# Reading the interface of a minibinder for NudC

The starting design is an 88-residue helical minibinder that lays its third and fourth helices across strands and loops of its target, the CS domain of Drosophila melanogaster nuclear migration protein NudC.

Target sequence: CTLENYTWTQTLEEVELKIPFNLTFGLRARDLVISIGKKSLKVGIKGQTPIIDGELCGEVKTEESVWVLQDSKTVMITLDKINKMNWWSRLV

Starting design: PTIRDLEIMVALAERNVGKVSSKIMMSFILRILRNIVSFLDKGGLSKEETQRLAVIALRIFKSAKRMKEKNDSLIRFAKSVIERLSHA

In silico complex, binder last:
Amino acid sequence: CTLENYTWTQTLEEVELKIPFNLTFGLRARDLVISIGKKSLKVGIKGQTPIIDGELCGEVKTEESVWVLQDSKTVMITLDKINKMNWWSRLV
Amino acid sequence: PTIRDLEIMVALAERNVGKVSSKIMMSFILRILRNIVSFLDKGGLSKEETQRLAVIALRIFKSAKRMKEKNDSLIRFAKSVIERLSHA
């Protein structure tokens, strides 16, 4: 059984997530459920329990938050913090 | 230019965003984005090529947000390109 580990880092302005999926097949963007709300984040594969499903430490500007899929296995997410003077102590 | 050329160009943008004028940086970012759009318009991109371009678009999106004189239209354009690549 493979555990899905993710890392997150931050600056004052944004949070970056890297979420590797250790799968036997390559992902397409359409296989993913990724929902970025003002204070919420949901990340997972369609039909499976989400890897991340919770309330963010702070609020984000959704129109300036984005995600991409790299190498058919790694989801990279950039979250644009609304409060750019506060270090987050946790992601969710 | 090739996708590799665009990877080199975005690295240059990242190194120079705080060092050159916002006008120069905007022109450079627009050039990269227009080339990505050209790849999308031509079609025939593999899954690997689409994802490489998506990473390039993400990097240039972040560079646009780091410009001293921000341009909302440029940022929105970069995001729209990322979204097109996610649906390609």

The binder's Leu58, Phe61 and Ile82 cover a hydrophobic patch around target Val66 and Val68. On one side, binder Gln51 hydrogen-bonds to a loop; on the other, binder Lys62 and Lys65 pair with acidic residues. All structures and outcomes here are computed predictions, untested by experiment.

## The edges of the interface

Problem: Binder Lys70 and Ala88 sit in loops without steady target contacts. What happens with arginine in place of Lys70 and glutamine in place of Ala88?

Solution: The design ranks better and becomes the current lead. Arg70 forms a salt bridge with target Glu64, though near the positive target Lys61, and Gln88 grazes target Arg30. This round cannot separate their contributions.

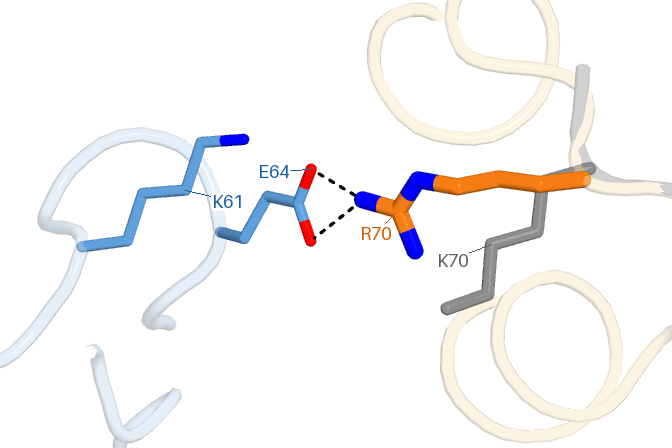
Arginine (orange) in place of Lys70 (gray), with target Lys61 and Glu64 in blue. Only one of the repeated predictions is pictured each time, with dashes for its possible hydrogen bonds; some don't hold up in repeat predictions, and the text doesn't count them.

Problem: On helix 3, Lys47 only brushes target Gly26, Leu27, Arg28 and Ser72. How does asparagine in place of Lys47 fare?

Solution: Predicted affinity rises sharply, and the mutation is kept. Asn47 hydrogen-bonds to the target's Leu27 backbone and Ser72, and rests against its Arg28. A compact amide probably suits the spacing between these loops.

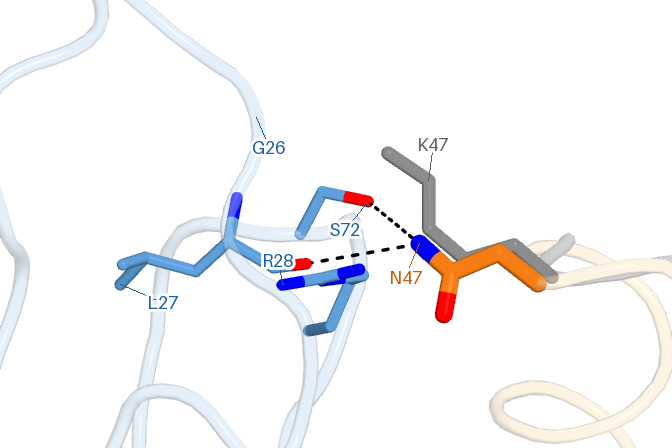
Asparagine in place of Lys47, with target Gly26, Leu27, Arg28 and Ser72.

## Along helices 3 and 4

Problem: Asn47 links those loops, Leu58 lies against target Val68, and Ile75 against target Glu64. What about tyrosine in place of Asn47, valine in place of Leu58 and asparagine in place of Ile75?

Solution: The variant ranks far worse than the current lead. Tyr47 bonds to the backbone of target Asp71 and Ser72, leaving the other loop. Val58 scarcely reaches target Val68, while Asn75 hydrogen-bonds to target Glu64. The broken link and thinner packing may both matter.

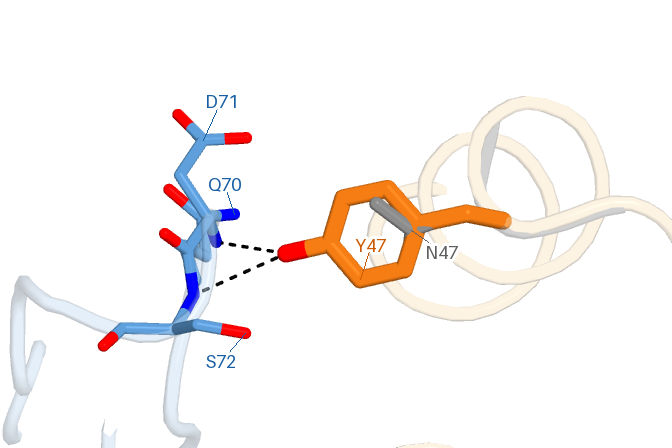
Tyrosine in place of Asn47 near target Gln70, Asp71 and Ser72, with the old binder overlaid on the new pose.

Problem: Lys62 pairs with target Glu16, Lys79 bonds to the backbone of target Thr62 and Ser65, and Ser86 touches target Trp67. What follows from arginine in place of both Lys62 and Lys79, with phenylalanine in place of Ser86?

Solution: A much weaker binder is expected. Both arginines retain the old partners and Phe86 adds target Val68, but Asn47 loses its bond to target Leu27, and Lys65 its bridge to target Glu64. The added bulk may unsettle contacts elsewhere.

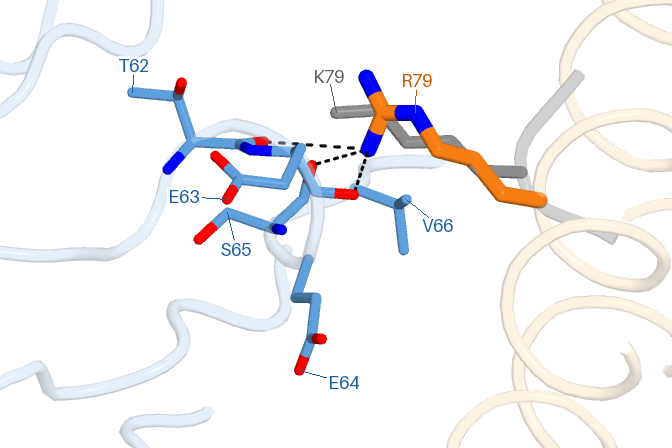
Arginine in place of Lys79, with target Thr62 through Val66.

Problem: The binder's Arg70 bridges to target Glu64, close to target Lys61. What does lysine in place of Arg70 do?

Solution: The ranking is about level, and the current lead keeps arginine. Lysine makes the same salt bridge here, suggesting that either positive side chain serves.

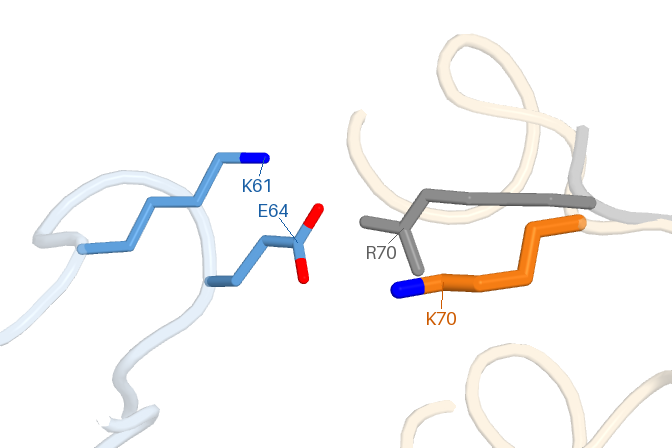
Lysine in place of Arg70, with target Lys61 and Glu64.

## The target-facing side of helix 3

Problem: Ala54 rests on target Val68. What is the effect of glycine in place of Ala54?

Solution: The mutation is predicted to be tolerated, with little change, and is not adopted. Gly54 hardly meets target Val68, while binder Ser86 gains a bond to the target's Trp67 backbone. The methyl group seems dispensable.

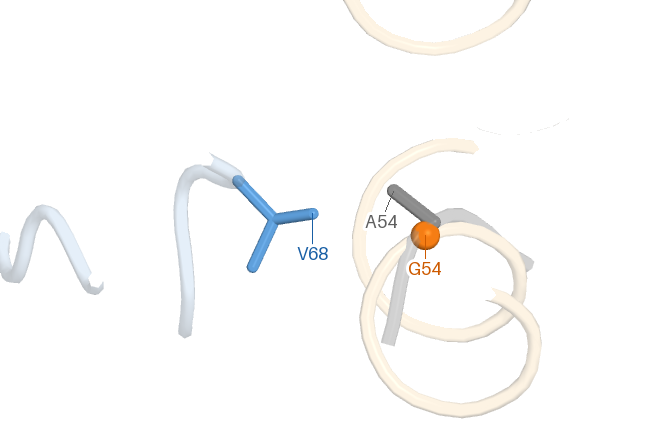
Glycine in place of Ala54, with target Val68.

Problem: Gln51 bonds to the backbone of target Leu27, Asp71 and Ser72, Val55 touches target Gln70, and Leu58 covers target Val68. What about threonine in place of Gln51, asparagine in place of Val55 and valine in place of Leu58?

Solution: The modelled interface deteriorates. Thr51 bonds only to target Asp71, and Asn55 and Val58 merely skim the old partners. Binder Asn47 also loses its hydrogen bonds, so a looser hold on the loops is one plausible cause.

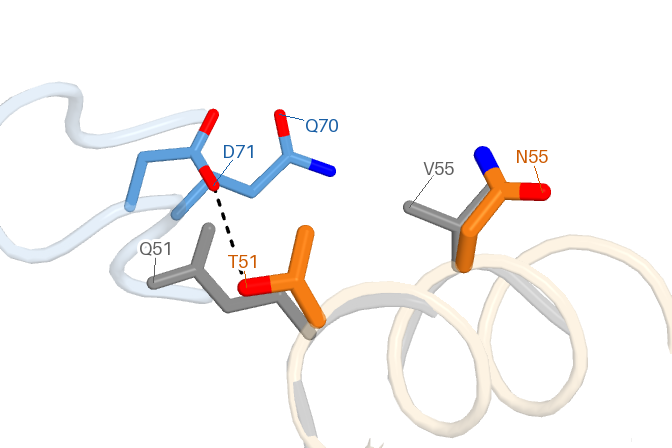
Threonine in place of Gln51 and asparagine in place of Val55 near target Gln70 and Asp71, with the old binder overlaid on the new pose.

Problem: Ser22, on helix 2, has no steady target contact, Asn47 links the target loops, and Arg70 pairs with target Glu64. How do alanine in place of Ser22, serine in place of Asn47 and lysine in place of Arg70 fare?

Solution: Predicted affinity falls steeply. None of the new residues holds a steady target contact. Since Lys70 alone was tolerated and position 22 is off the interface, suspicion falls on Ser47, probably too short to span the loops.

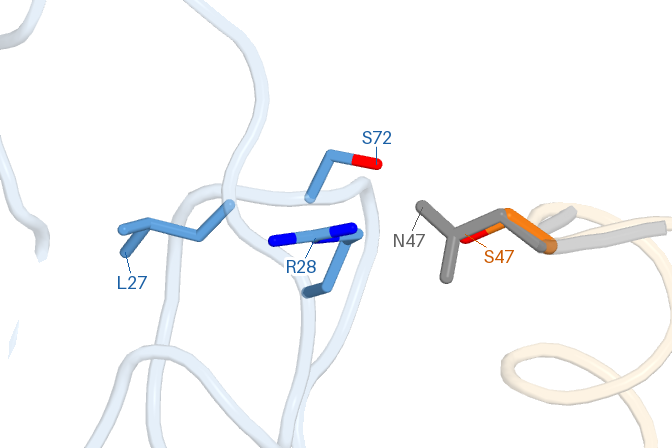
Serine in place of Asn47, with target Leu27, Arg28 and Ser72.

Problem: Val55 meets target Gln70, Lys62 pairs with target Glu16, and Lys65 with target Glu64 and Asp80. What happens with threonine in place of Val55, arginine in place of Lys62 and tyrosine in place of Lys65?

Solution: The combination is predicted to be very damaging. The binder cannot be placed reliably, so contacts offer no explanation. Removing a positive charge beside acidic residues may contribute.

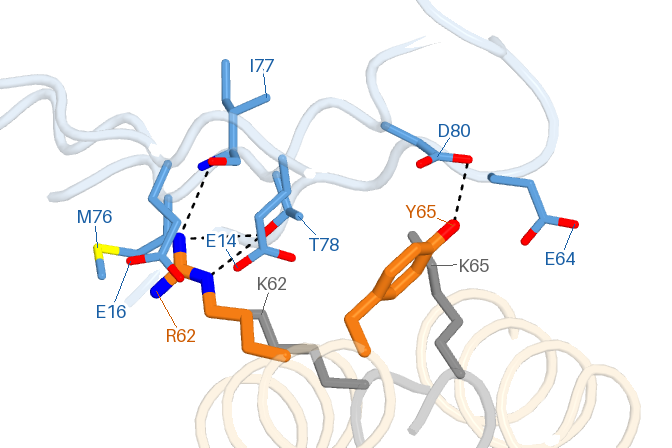
Arginine in place of Lys62 and tyrosine in place of Lys65, with target residues including Glu16, Glu64 and Asp80.

## The Trp67 strand and neighbouring loops

Problem: Ala54 touches target Val68, Ile60 has no steady target partner, and Ser86 lies against target Trp67. What about glycine in place of Ala54, alanine in place of Ile60 and asparagine in place of Ser86?

Solution: The modelled interface improves, and all three mutations enter the current lead. Asn86 keeps the packing against target Trp67 and bonds to its backbone, Gly54 grazes target Val68, and Ala60 stays clear. Glycine alone changed little, so the new bond may help, though an indirect effect of Ala60 is possible.

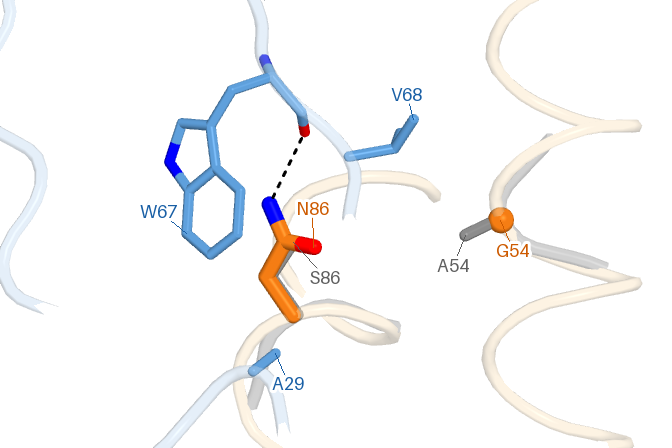
Asparagine in place of Ser86 and glycine in place of Ala54, with target Ala29, Trp67 and Val68.

Problem: Gln51 hydrogen-bonds to target Leu27, Asp71 and Ser72. How does methionine in place of Gln51 compare?

Solution: Predicted affinity falls slightly. Met51 nestles against target Leu69, Asp71 and Ser72 without those bonds. Packing by a similarly long side chain apparently makes up much of the loss.

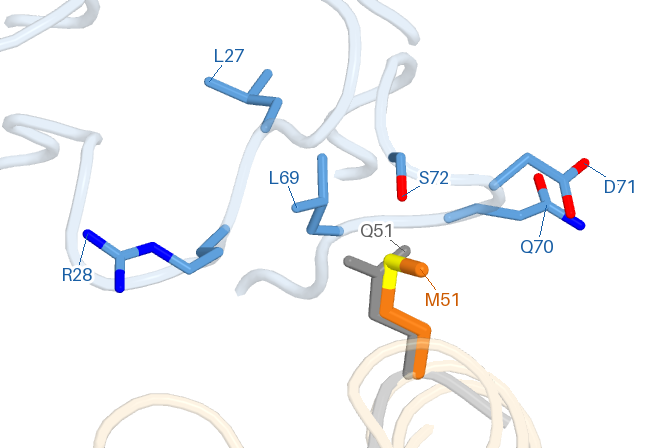
Methionine in place of Gln51, with target Leu27, Arg28 and Leu69 through Ser72.

Problem: Besides making those bonds, Gln51 leans on target Leu69. What about asparagine in place of Gln51?

Solution: It ranks about the same, and glutamine stays. Asn51 no longer bonds to target Leu27 but still engages target Leu69, Asp71 and Ser72, so the shorter amide seems sufficient.

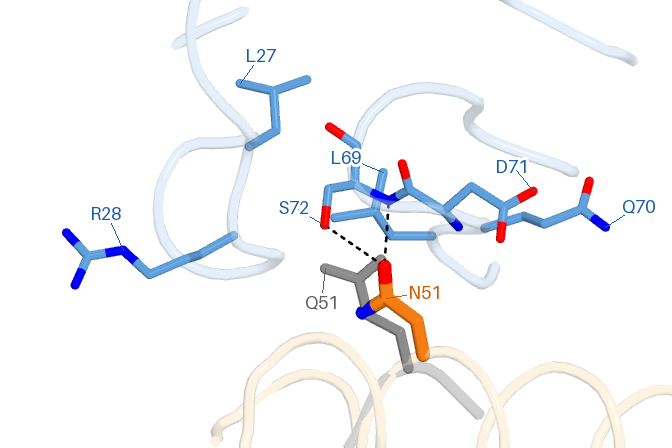
Asparagine in place of Gln51, with target Leu27, Arg28 and Leu69 through Ser72.

## The acidic patch and central valines

Problem: Lys62 pairs with target Glu16 and touches target Thr78, while Ile82 covers target Val66. What follows from leucine in place of Lys62 and phenylalanine in place of Ile82?

Solution: The design ranks far worse. Leu62 loses the salt bridge and only brushes target Glu14 and Thr78. Phe82 spans target Val66 and Val68, while binder Lys79 leaves that Val66. Lost charge, crowding or both could be responsible.

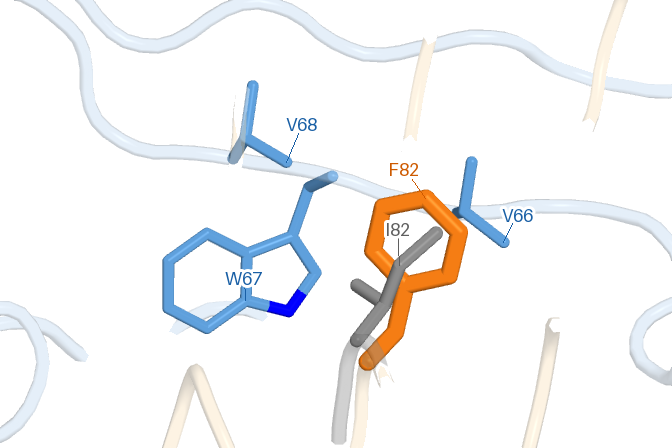
Phenylalanine in place of Ile82, with target Val66, Trp67 and Val68.

Problem: Lys65 bridges target Glu64 and Asp80, and bonds to the former's backbone. What does asparagine in place of Lys65 do?

Solution: This is expected to be a weaker binder. Asn65 finds no lasting partner, probably because it lacks lysine's reach and charge.

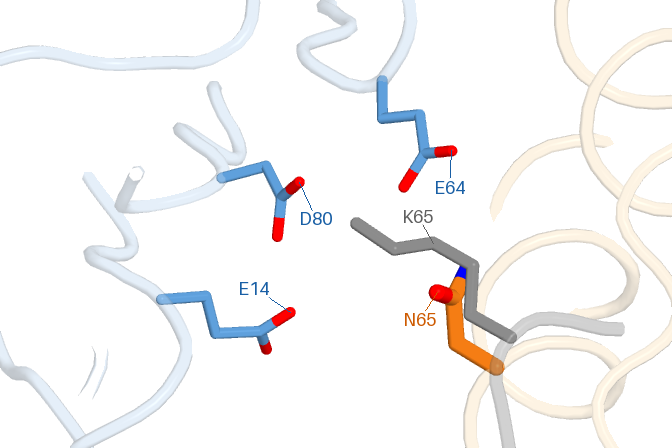
Asparagine in place of Lys65, with target Glu14, Glu64 and Asp80.

Problem: Gln51 bonds to the target loops, Gly54 skims target Val68, and Val55 touches target Gln70. How do valine in place of Gln51, tyrosine in place of Gly54 and serine in place of Val55 fare?

Solution: Predicted affinity falls a long way. Tyr54 gains contacts with target Val68 and Leu69, but Val51 only rests on target Asp71 and Ser55 loses touch. Binder Asn47 loses its hydrogen bonds and Leu58 its packing, perhaps because the large ring displaces helix 3.

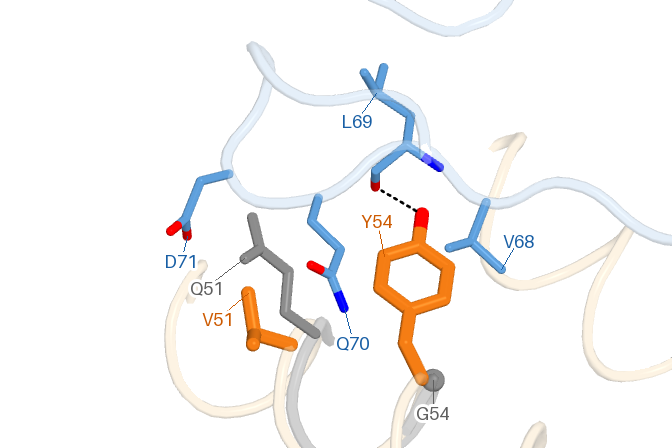
Valine in place of Gln51 and tyrosine in place of Gly54 near target Val68 through Asp71, with the old binder overlaid on the new pose.

## The whole interface

The best design carries Asn47, Gly54, Ala60, Arg70, Asn86 and Gln88. It ranks far better than the start, with a confidently predicted interface.

Final design: PTIRDLEIMVALAERNVGKVSSKIMMSFILRILRNIVSFLDKGGLSNEETQRLGVIALRAFKSAKRMKERNDSLIRFAKSVIERLNHQ

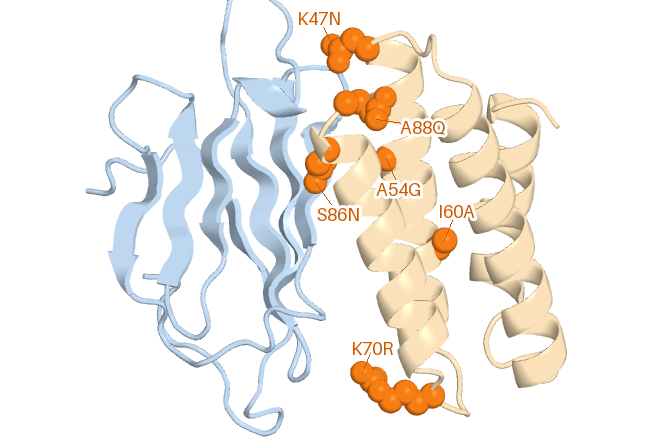
The final complex, with the target pale blue, the binder pale orange and side chains that differ from the start as orange spheres.

The predictions favor amides facing the target's loops: above all asparagine at binder position 47, with glutamine or asparagine at 51. Against the acidic patch they favor lysine at 65 and, less certainly, at 62, while position 70 accepts lysine or arginine.

Combined mutations give more tentative support to binder Val55, Leu58 and Ile82 for hydrophobic packing, and to Lys79 and Asn86 for bonds to the target backbone. Binder Phe61 also covers the central patch but was never varied. The predictions argue against neutralizing the interface lysines, shortening side chains until they lose their partners, or adding aromatic bulk at the expense of existing contacts.